User: What stands out at this site is a proline sitting within a helix, with a leucine right beside it: a greasy patch in otherwise charged surroundings. The target is ribosome-binding factor A from Thalassobaculum, and the binder is a nanobody. Here are the two chains.

Target sequence: MADQTEVRNIIKAELSRRLDTVKIVAVNLTPQIDHDGSRALFINVVYDGKQEQLDVGQTTSMVRHIRPLLEEAGETAFPVFTYIAKSDLGNRSPEAA

Starting nanobody: DVQLQASGGGSVQAGGSLRLSCVASQNISSFSAMGWYRQVPGSQRERVALIIEDYTFYAGSVEGRFTISRDNAKNSIYLQMNNLKPEDSAVYYCRALSINAYWGQGTQVTVSS

A model of the two together, with the target as the first chain:
Amino acid sequence: MADQTEVRNIIKAELSRRLDTVKIVAVNLTPQIDHDGSRALFINVVYDGKQEQLDVGQTTSMVRHIRPLLEEAGETAFPVFTYIAKSDLGNRSPEAA
Amino acid sequence: DVQLQASGGGSVQAGGSLRLSCVASQNISSFSAMGWYRQVPGSQRERVALIIEDYTFYAGSVEGRFTISRDNAKNSIYLQMNNLKPEDSAVYYCRALSINAYWGQGTQVTVSS
């Protein structure tokens, strides 16, 4: 029921705030329903920078910071993050990752 | 242990302006987000505006008329409300989000036609 554009923008804002050593290029959302009926939101984060620049403390704790914002936006699915360096996309656009 | 104090409500004629203030008891840079919500009797609270760092988000009904802002030195957020309409009449609440969520006390805004 949540507006995916608003949810994406909220996630991008918090990612940019916490991962300030890289530039967040795109945030792509894929809703999924697991076999047990639980909801997941797969969040592919495309960043411009090297993997070594990612703050591992922030990426490992990102779910804890993002969940309250998702709940505020009406999104109850559990967030699952994947971080993709822009250089690893080959010919794909950041918005298609 | 987090306290949010909202003020600045009042009565105004349609087309007028009001500025709401919300002061936090702790450093607001520690919150992931802060925002303004409003509620009319018998309805759910609705989000009016949200601020995350330098990003702002608005309900469609207020976009272009309301502006949320933050002043970290004063531990405050504000809502500048311009071109007020009778349908903007509500109790306005300040909210802060981190791992936990916090509400302030409401401040009444009444817009007469």

What does the site offer a binder?

Advisor: The pair is Pro68 and Leu69 of the target. Around them, target helices present more nonpolar surface at Ile10 and Ala13, acids at Glu6, Glu14 and Glu72, and bases at Arg17 and Arg64. Asp3 adds another acid from a loop. Residues are numbered sequentially along each chain. Both the structures and the outcomes discussed here are computed, so they are plausible but untested predictions. For the starting nanobody, the model doesn't settle on a trustworthy placement against the target.

User: The first step has two mutations, Phe31Val in CDR1 and Ile52Pro in CDR2. True or false: this variant would outperform the parent, here the starting design, in binding the target.

Advisor: False; it is predicted to underperform. The parent stays. Neither version is placed reliably, so no contact can be assigned to either position. Valine is smaller than phenylalanine and proline is more rigid than isoleucine, but the model can't show which change matters, or why.

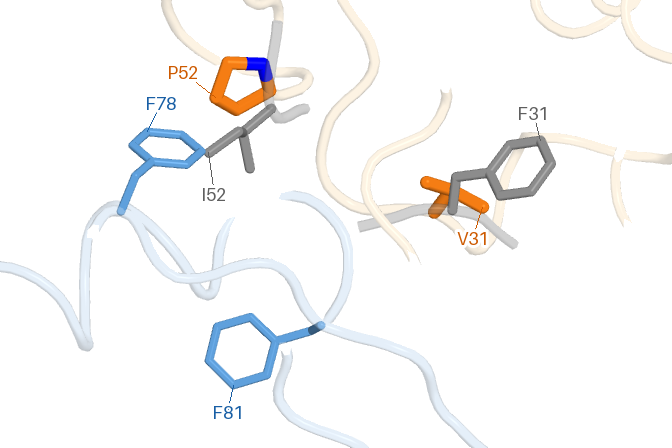
Close-up of Phe31Val and Ile52Pro near target residues Phe78 and Phe81, with the old side chains gray, the new ones orange, the target's residues blue, and the old binder laid onto the new pose. Here and below, any dashes link polar atoms that lie close in one sampled model; the description keeps to bonds found in a majority of the models.

User: Next, Phe31Gln in CDR1 comes with Leu97Phe in CDR3. Would this variant bind the target less well than the parent?

Advisor: Yes, less well, by prediction, so the parent is unchanged. Glutamine swaps an aromatic ring for a polar chain, while phenylalanine puts a ring where leucine was. With no dependable placement before or after, the contacts don't explain the drop, and the two mutations can't be separated.

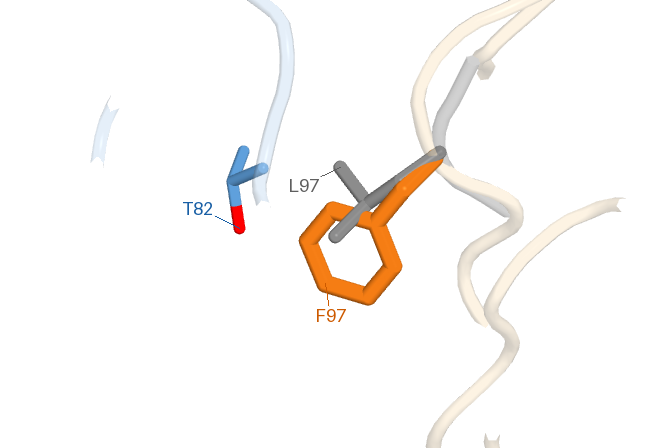
Close-up of Leu97Phe near target residue Thr82, with the old binder laid onto the new pose.

User: Now a single mutation in CDR1, Ser32Trp. If it were the only difference from the parent, would binding remain the same?

Advisor: No, it would be expected to decrease, and the parent stays as it is. The mutation replaces a small polar side chain with a large aromatic one. Size is an obvious suspect, but neither model gives a firm interface to test that idea.

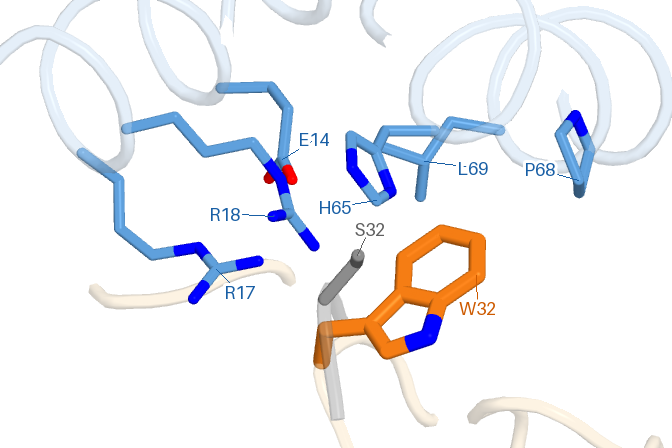
Close-up of Ser32Trp near target residues Glu14, Arg17, Arg18, His65, Pro68 and Leu69.

User: The following step pairs Ser29Thr in CDR1 with Tyr55Arg in CDR2. True or false: the variant would outperform the parent.

Advisor: False; the prediction is weaker binding, and neither mutation is kept. Threonine is a modest change from serine, whereas arginine trades tyrosine's aromatic ring for a positive charge. The target has acids that could welcome such a charge, yet no reliable contact appears in either model, so the cause stays open.

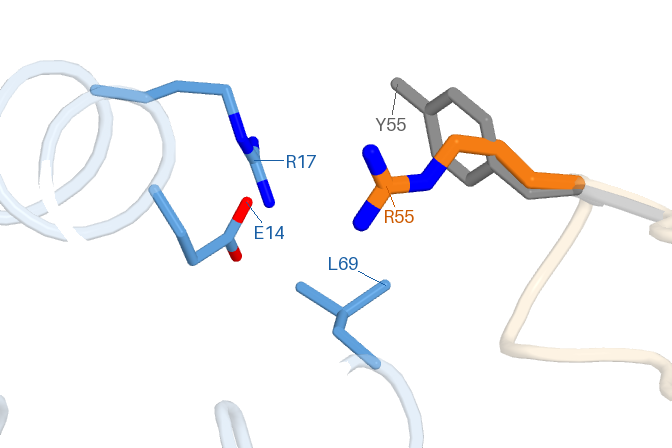
Close-up of Tyr55Arg near target residues Glu14, Arg17 and Leu69, with the old binder laid onto the new pose.

User: Both mutations of the next step are in CDR3: Arg95Lys and Ser98Asp. Would the variant bind the target less well than the parent?

Advisor: No, it is predicted to bind better, and it becomes the new parent with both mutations. The model now has a confident interface. Lys95 forms a salt bridge with the target's Glu72, while Asp98 only grazes Pro68. A positive charge suits Glu72, but arginine had one too, so charge alone can't explain the gain. Nor can the two mutations be credited separately.

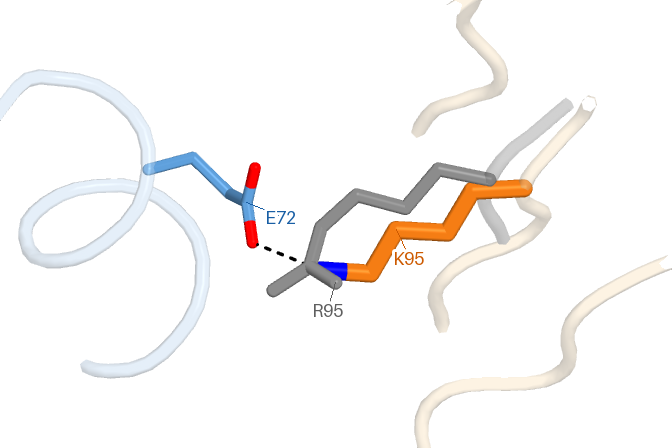
Close-up of Arg95Lys beside target residue Glu72.

User: From that parent, take Leu97Ala in CDR3. If this were the only difference, would binding remain the same?

Advisor: No, a large decrease is predicted, so Leu97 stays. In the parent, Leu97 lies against the target's Pro68 and Leu69. With alanine, the confident placement disappears. Alanine is also nonpolar but much smaller, so the likely problem is that it covers too little of this greasy patch. As a single mutation, this ties the loss directly to position 97.

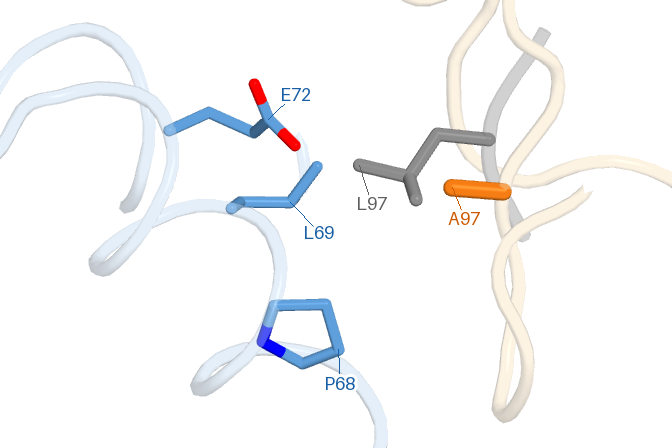
Close-up of Leu97Ala near target residues Pro68, Leu69 and Glu72.

User: Then CDR1 gets Ser30Tyr and Phe31Asp together. True or false: the variant would outperform the parent.

Advisor: False; it is expected to fall far behind, and the parent is retained. Ser30 and Phe31 each make only marginal contact with the target's Arg17, and the variant has no trustworthy placement at all. An aspartate might have been expected to suit a nearby arginine, so simple charge matching doesn't account for this. The small contacts lost don't explain so large a drop.

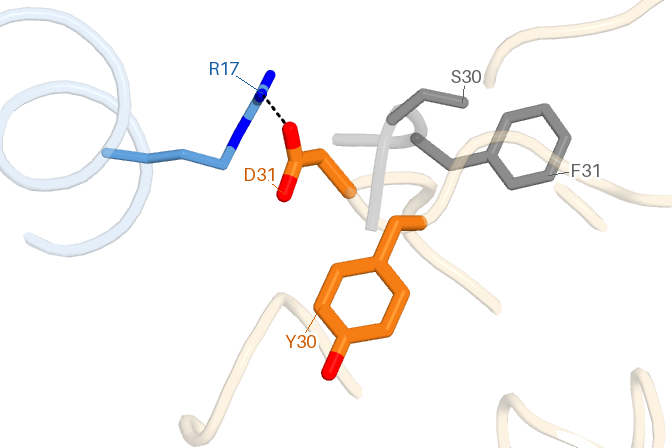
Close-up of Ser30Tyr and Phe31Asp near target residue Arg17.

User: Another pair, Ser30Gly in CDR1 and Leu97Ser in CDR3. Would it bind the target less well than the parent?

Advisor: Yes, much less well, according to the prediction; the parent holds. Ser30 has only its slight touch on Arg17 to lose, but Leu97 again gives up its place against Pro68 and Leu69, and the confident interface goes with it. Serine is small and polar, a poor substitute for leucine on a nonpolar patch. The alanine result supports that reading, although glycine 30 may contribute here.

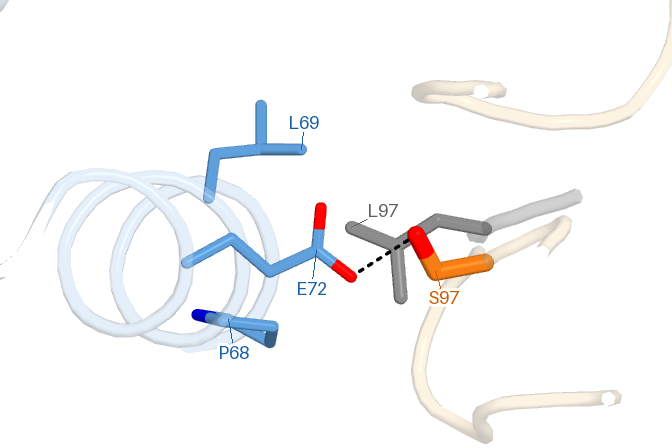
Close-up of Leu97Ser near target residues Pro68, Leu69 and Glu72.

User: Two CDR2 mutations come next, Glu53Gly and Phe57Arg. If they were the only differences from the parent, would binding remain the same?

Advisor: No, it is predicted to increase, and both mutations carry forward. Glu53 had rested against the target's Arg17; Gly53 keeps just a trace of that contact. Phe57 had covered Glu6, Asn9 and Ile10, whereas Arg57 makes salt bridges with Asp3 and Glu6. Elsewhere, the binder's framework Arg47 gains a salt bridge with Glu72, while Ile99 loses its contact with Arg64. Positive charge facing an acidic stretch is a reasonable explanation, but the step doesn't isolate Arg57 from Gly53.

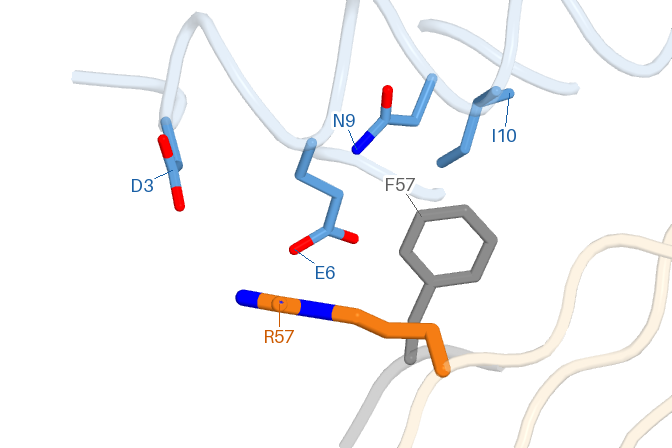
Close-up of Phe57Arg near target residues Asp3, Glu6, Asn9 and Ile10.

User: With that parent, consider Ala33Leu in CDR1 plus Ile52Glu in CDR2. True or false: the variant would outperform it.

Advisor: False; the model predicts far weaker binding, and neither mutation is adopted. Ala33 lightly meets the target's Leu69, and Ile52 sits against Ile10 and Ala13. Both contacts vanish along with the confident placement. A charged glutamate is probably unwelcome against those nonpolar residues, but the bulkier Leu33 could share the blame.

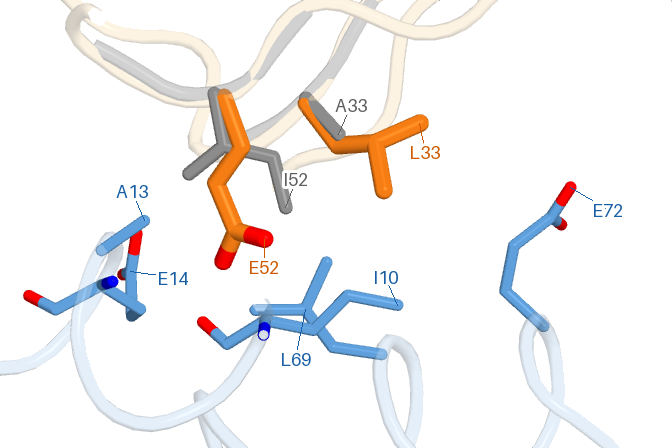
Close-up of Ile52Glu and Ala33Leu near target residues Ile10, Ala13, Glu14, Leu69 and Glu72, with the variant laid onto the earlier design's pose.

User: The same CDR2 position now gets a different replacement, Ile52Ala, on its own. Would this variant bind the target less well than the parent?

Advisor: No, it is predicted to bind far better, and Ala52 joins the parent. It keeps contact with the target's Ile10 but gives up Ala13. Meanwhile, Tyr55 gains contact with Glu6, and Leu97 extends to Glu72. A smaller side chain that is still nonpolar may let its neighbors fit more closely. The mutation stands alone, so the predicted gain belongs to it.

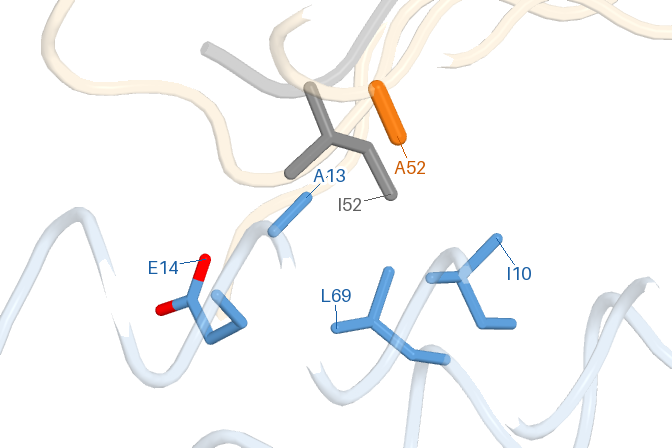
Close-up of Ile52Ala near target residues Ile10, Ala13, Glu14 and Leu69.

User: Back in CDR1, Ser29Ala is combined with Ser32Thr. If these were the only differences, would binding remain the same?

Advisor: No, a large decrease is expected, so both serines stay. Residue 29 hydrogen-bonds to the target's Arg17 through its backbone, and that bond survives the change to alanine. Ser32 hydrogen-bonds to Glu14 and Arg17 and touches Leu69. Thr32 still meets Glu14 and Leu69, but without either hydrogen bond. Threonine's extra bulk may disturb that polar pairing, though the two mutations weren't separated.

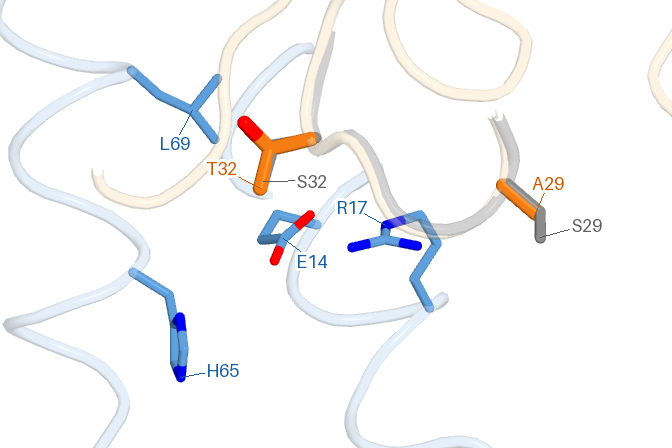
Close-up of Ser32Thr and Ser29Ala near target residues Glu14, Arg17, His65 and Leu69.

User: Next are Arg57Thr in CDR2 and Asp98Glu in CDR3. True or false: the variant would outperform the parent.

Advisor: False; the two are predicted to tie, and the parent keeps Arg57 and Asp98. Thr57 loses the salt bridges with Asp3 and Glu6, leaving a faint contact with Glu6. The longer Glu98 reaches Arg17 and Arg18 to form salt bridges, though it also comes near the like-charged Glu14. Leu50 gains contact with Ile10, while Ala52 loses it and Leu97 lets go of Glu72. Gains and losses may cancel, but the pair can't show how much either mutation contributes.

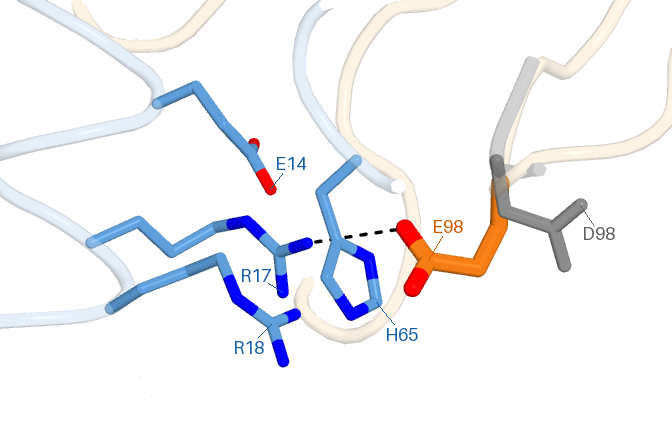
Close-up of Asp98Glu near target residues Glu14, Arg17, Arg18 and His65.

User: Now a single CDR3 mutation, Lys95Asn. Would it bind the target less well than the parent?

Advisor: Yes, far less well, by prediction; Lys95 stays. Its salt bridge with the target's Glu72 is reduced to a faint touch by asparagine. Asparagine is polar but uncharged, so it can't replace that charge pairing, which is the likely reason for the loss.

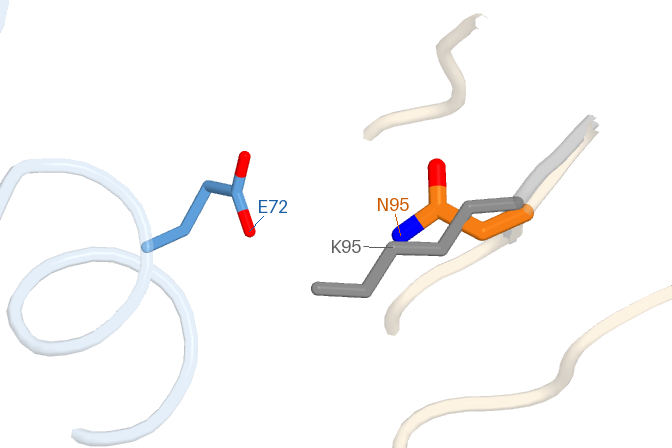
Close-up of Lys95Asn beside target residue Glu72.

User: Then Tyr55Thr in CDR2 is joined by Leu97Arg in CDR3. If these were the only differences, would binding remain the same?

Advisor: No, it is predicted to decrease sharply, and the parent is unchanged. Thr55 retains contact with Glu6 and Ile10 but loses Asn9. Arg97 gains a salt bridge with Glu72 and still lies along Pro68, yet leaves Leu69. Arg47 loses its salt bridges with Glu6 and Glu72, and Arg57 loses the one with Asp3. New contacts form around Ala73: Leu50 touches it, and Arg57's side chain hydrogen-bonds to its backbone. Lys95 also rests against Glu72. One added charge pair probably doesn't repay the lost nonpolar cover and other salt bridges, but the blame can't be divided.

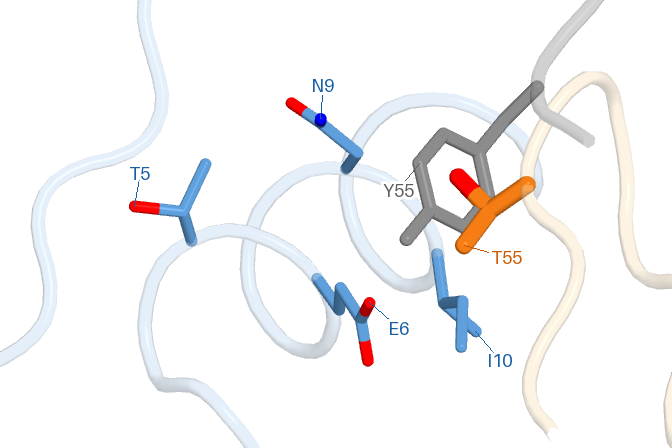
Close-up of Tyr55Thr near target residues Thr5, Glu6, Asn9 and Ile10.

User: Consider Tyr55Gly in CDR2 by itself. True or false: the variant would outperform the parent.

Advisor: False; it is predicted to do far worse, and Tyr55 remains. The tyrosine covers the target's Glu6, Asn9 and Ile10. Glycine has no side chain to do so, and the confident interface is lost. That missing surface is the natural explanation, and here no second mutation complicates it.

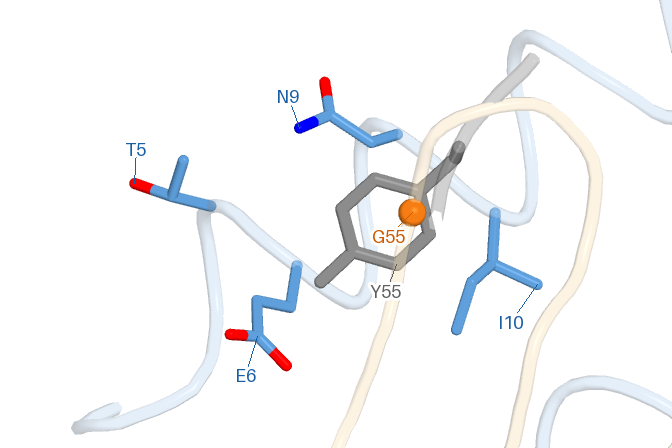
Close-up of Tyr55Gly near target residues Thr5, Glu6, Asn9 and Ile10.

User: Which design is best overall, then, and what sets it apart from the start?

Advisor: The best is the parent that took on Ile52Ala. It combines Arg95Lys, Ser98Asp, Glu53Gly, Phe57Arg and Ile52Ala, and is predicted to bind far better than the starting nanobody.

Final nanobody: DVQLQASGGGSVQAGGSLRLSCVASQNISSFSAMGWYRQVPGSQRERVALIAGDYTRYAGSVEGRFTISRDNAKNSIYLQMNNLKPEDSAVYYCKALDINAYWGQGTQVTVSS

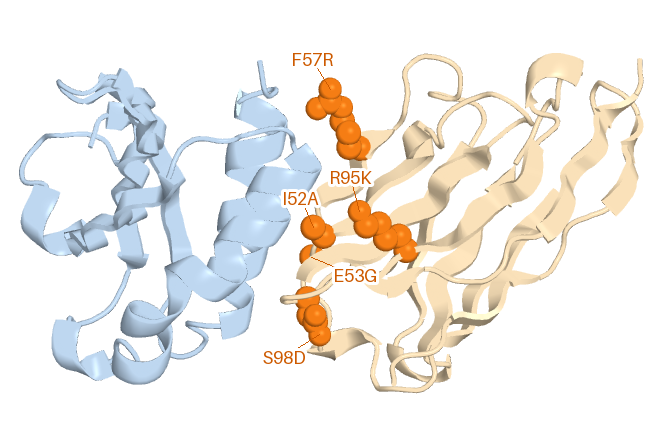
The whole final complex, with the target pale blue, the binder pale orange, and the side chains that differ from the start shown as orange spheres.

User: What does this target want from a binder?

Advisor: The predictions favor a nonpolar center framed by matched charges. At position 97, they favor leucine against Pro68 and Leu69: alanine alone costs a great deal, and serine and arginine also fare badly in paired steps. Position 55 wants tyrosine's broad surface over Glu6, Asn9 and Ile10; glycine alone is a large loss, and the pairs carrying threonine or arginine do worse too. Position 52 wants something small and nonpolar beside Ile10. Alanine beats isoleucine there, while the pairs bringing in glutamate or proline fall behind.

Around that center, lysine at 95 answers Glu72, and losing its charge to asparagine is costly. Arg47 in the framework also pairs with Glu6 and Glu72. Arg57 suits Asp3 and Glu6, but it looks less essential, since threonine there ties when Glu98 comes with it. Ser32 appears best left alone: tryptophan is worse, and threonine is far worse alongside Ser29Ala.

What to avoid is shrinking the side chains at 97 or 55, placing a charge against Ile10 and Ala13, or removing the positive charge that faces Glu72. An added salt bridge is no guarantee of a gain if nonpolar contact is lost to get it.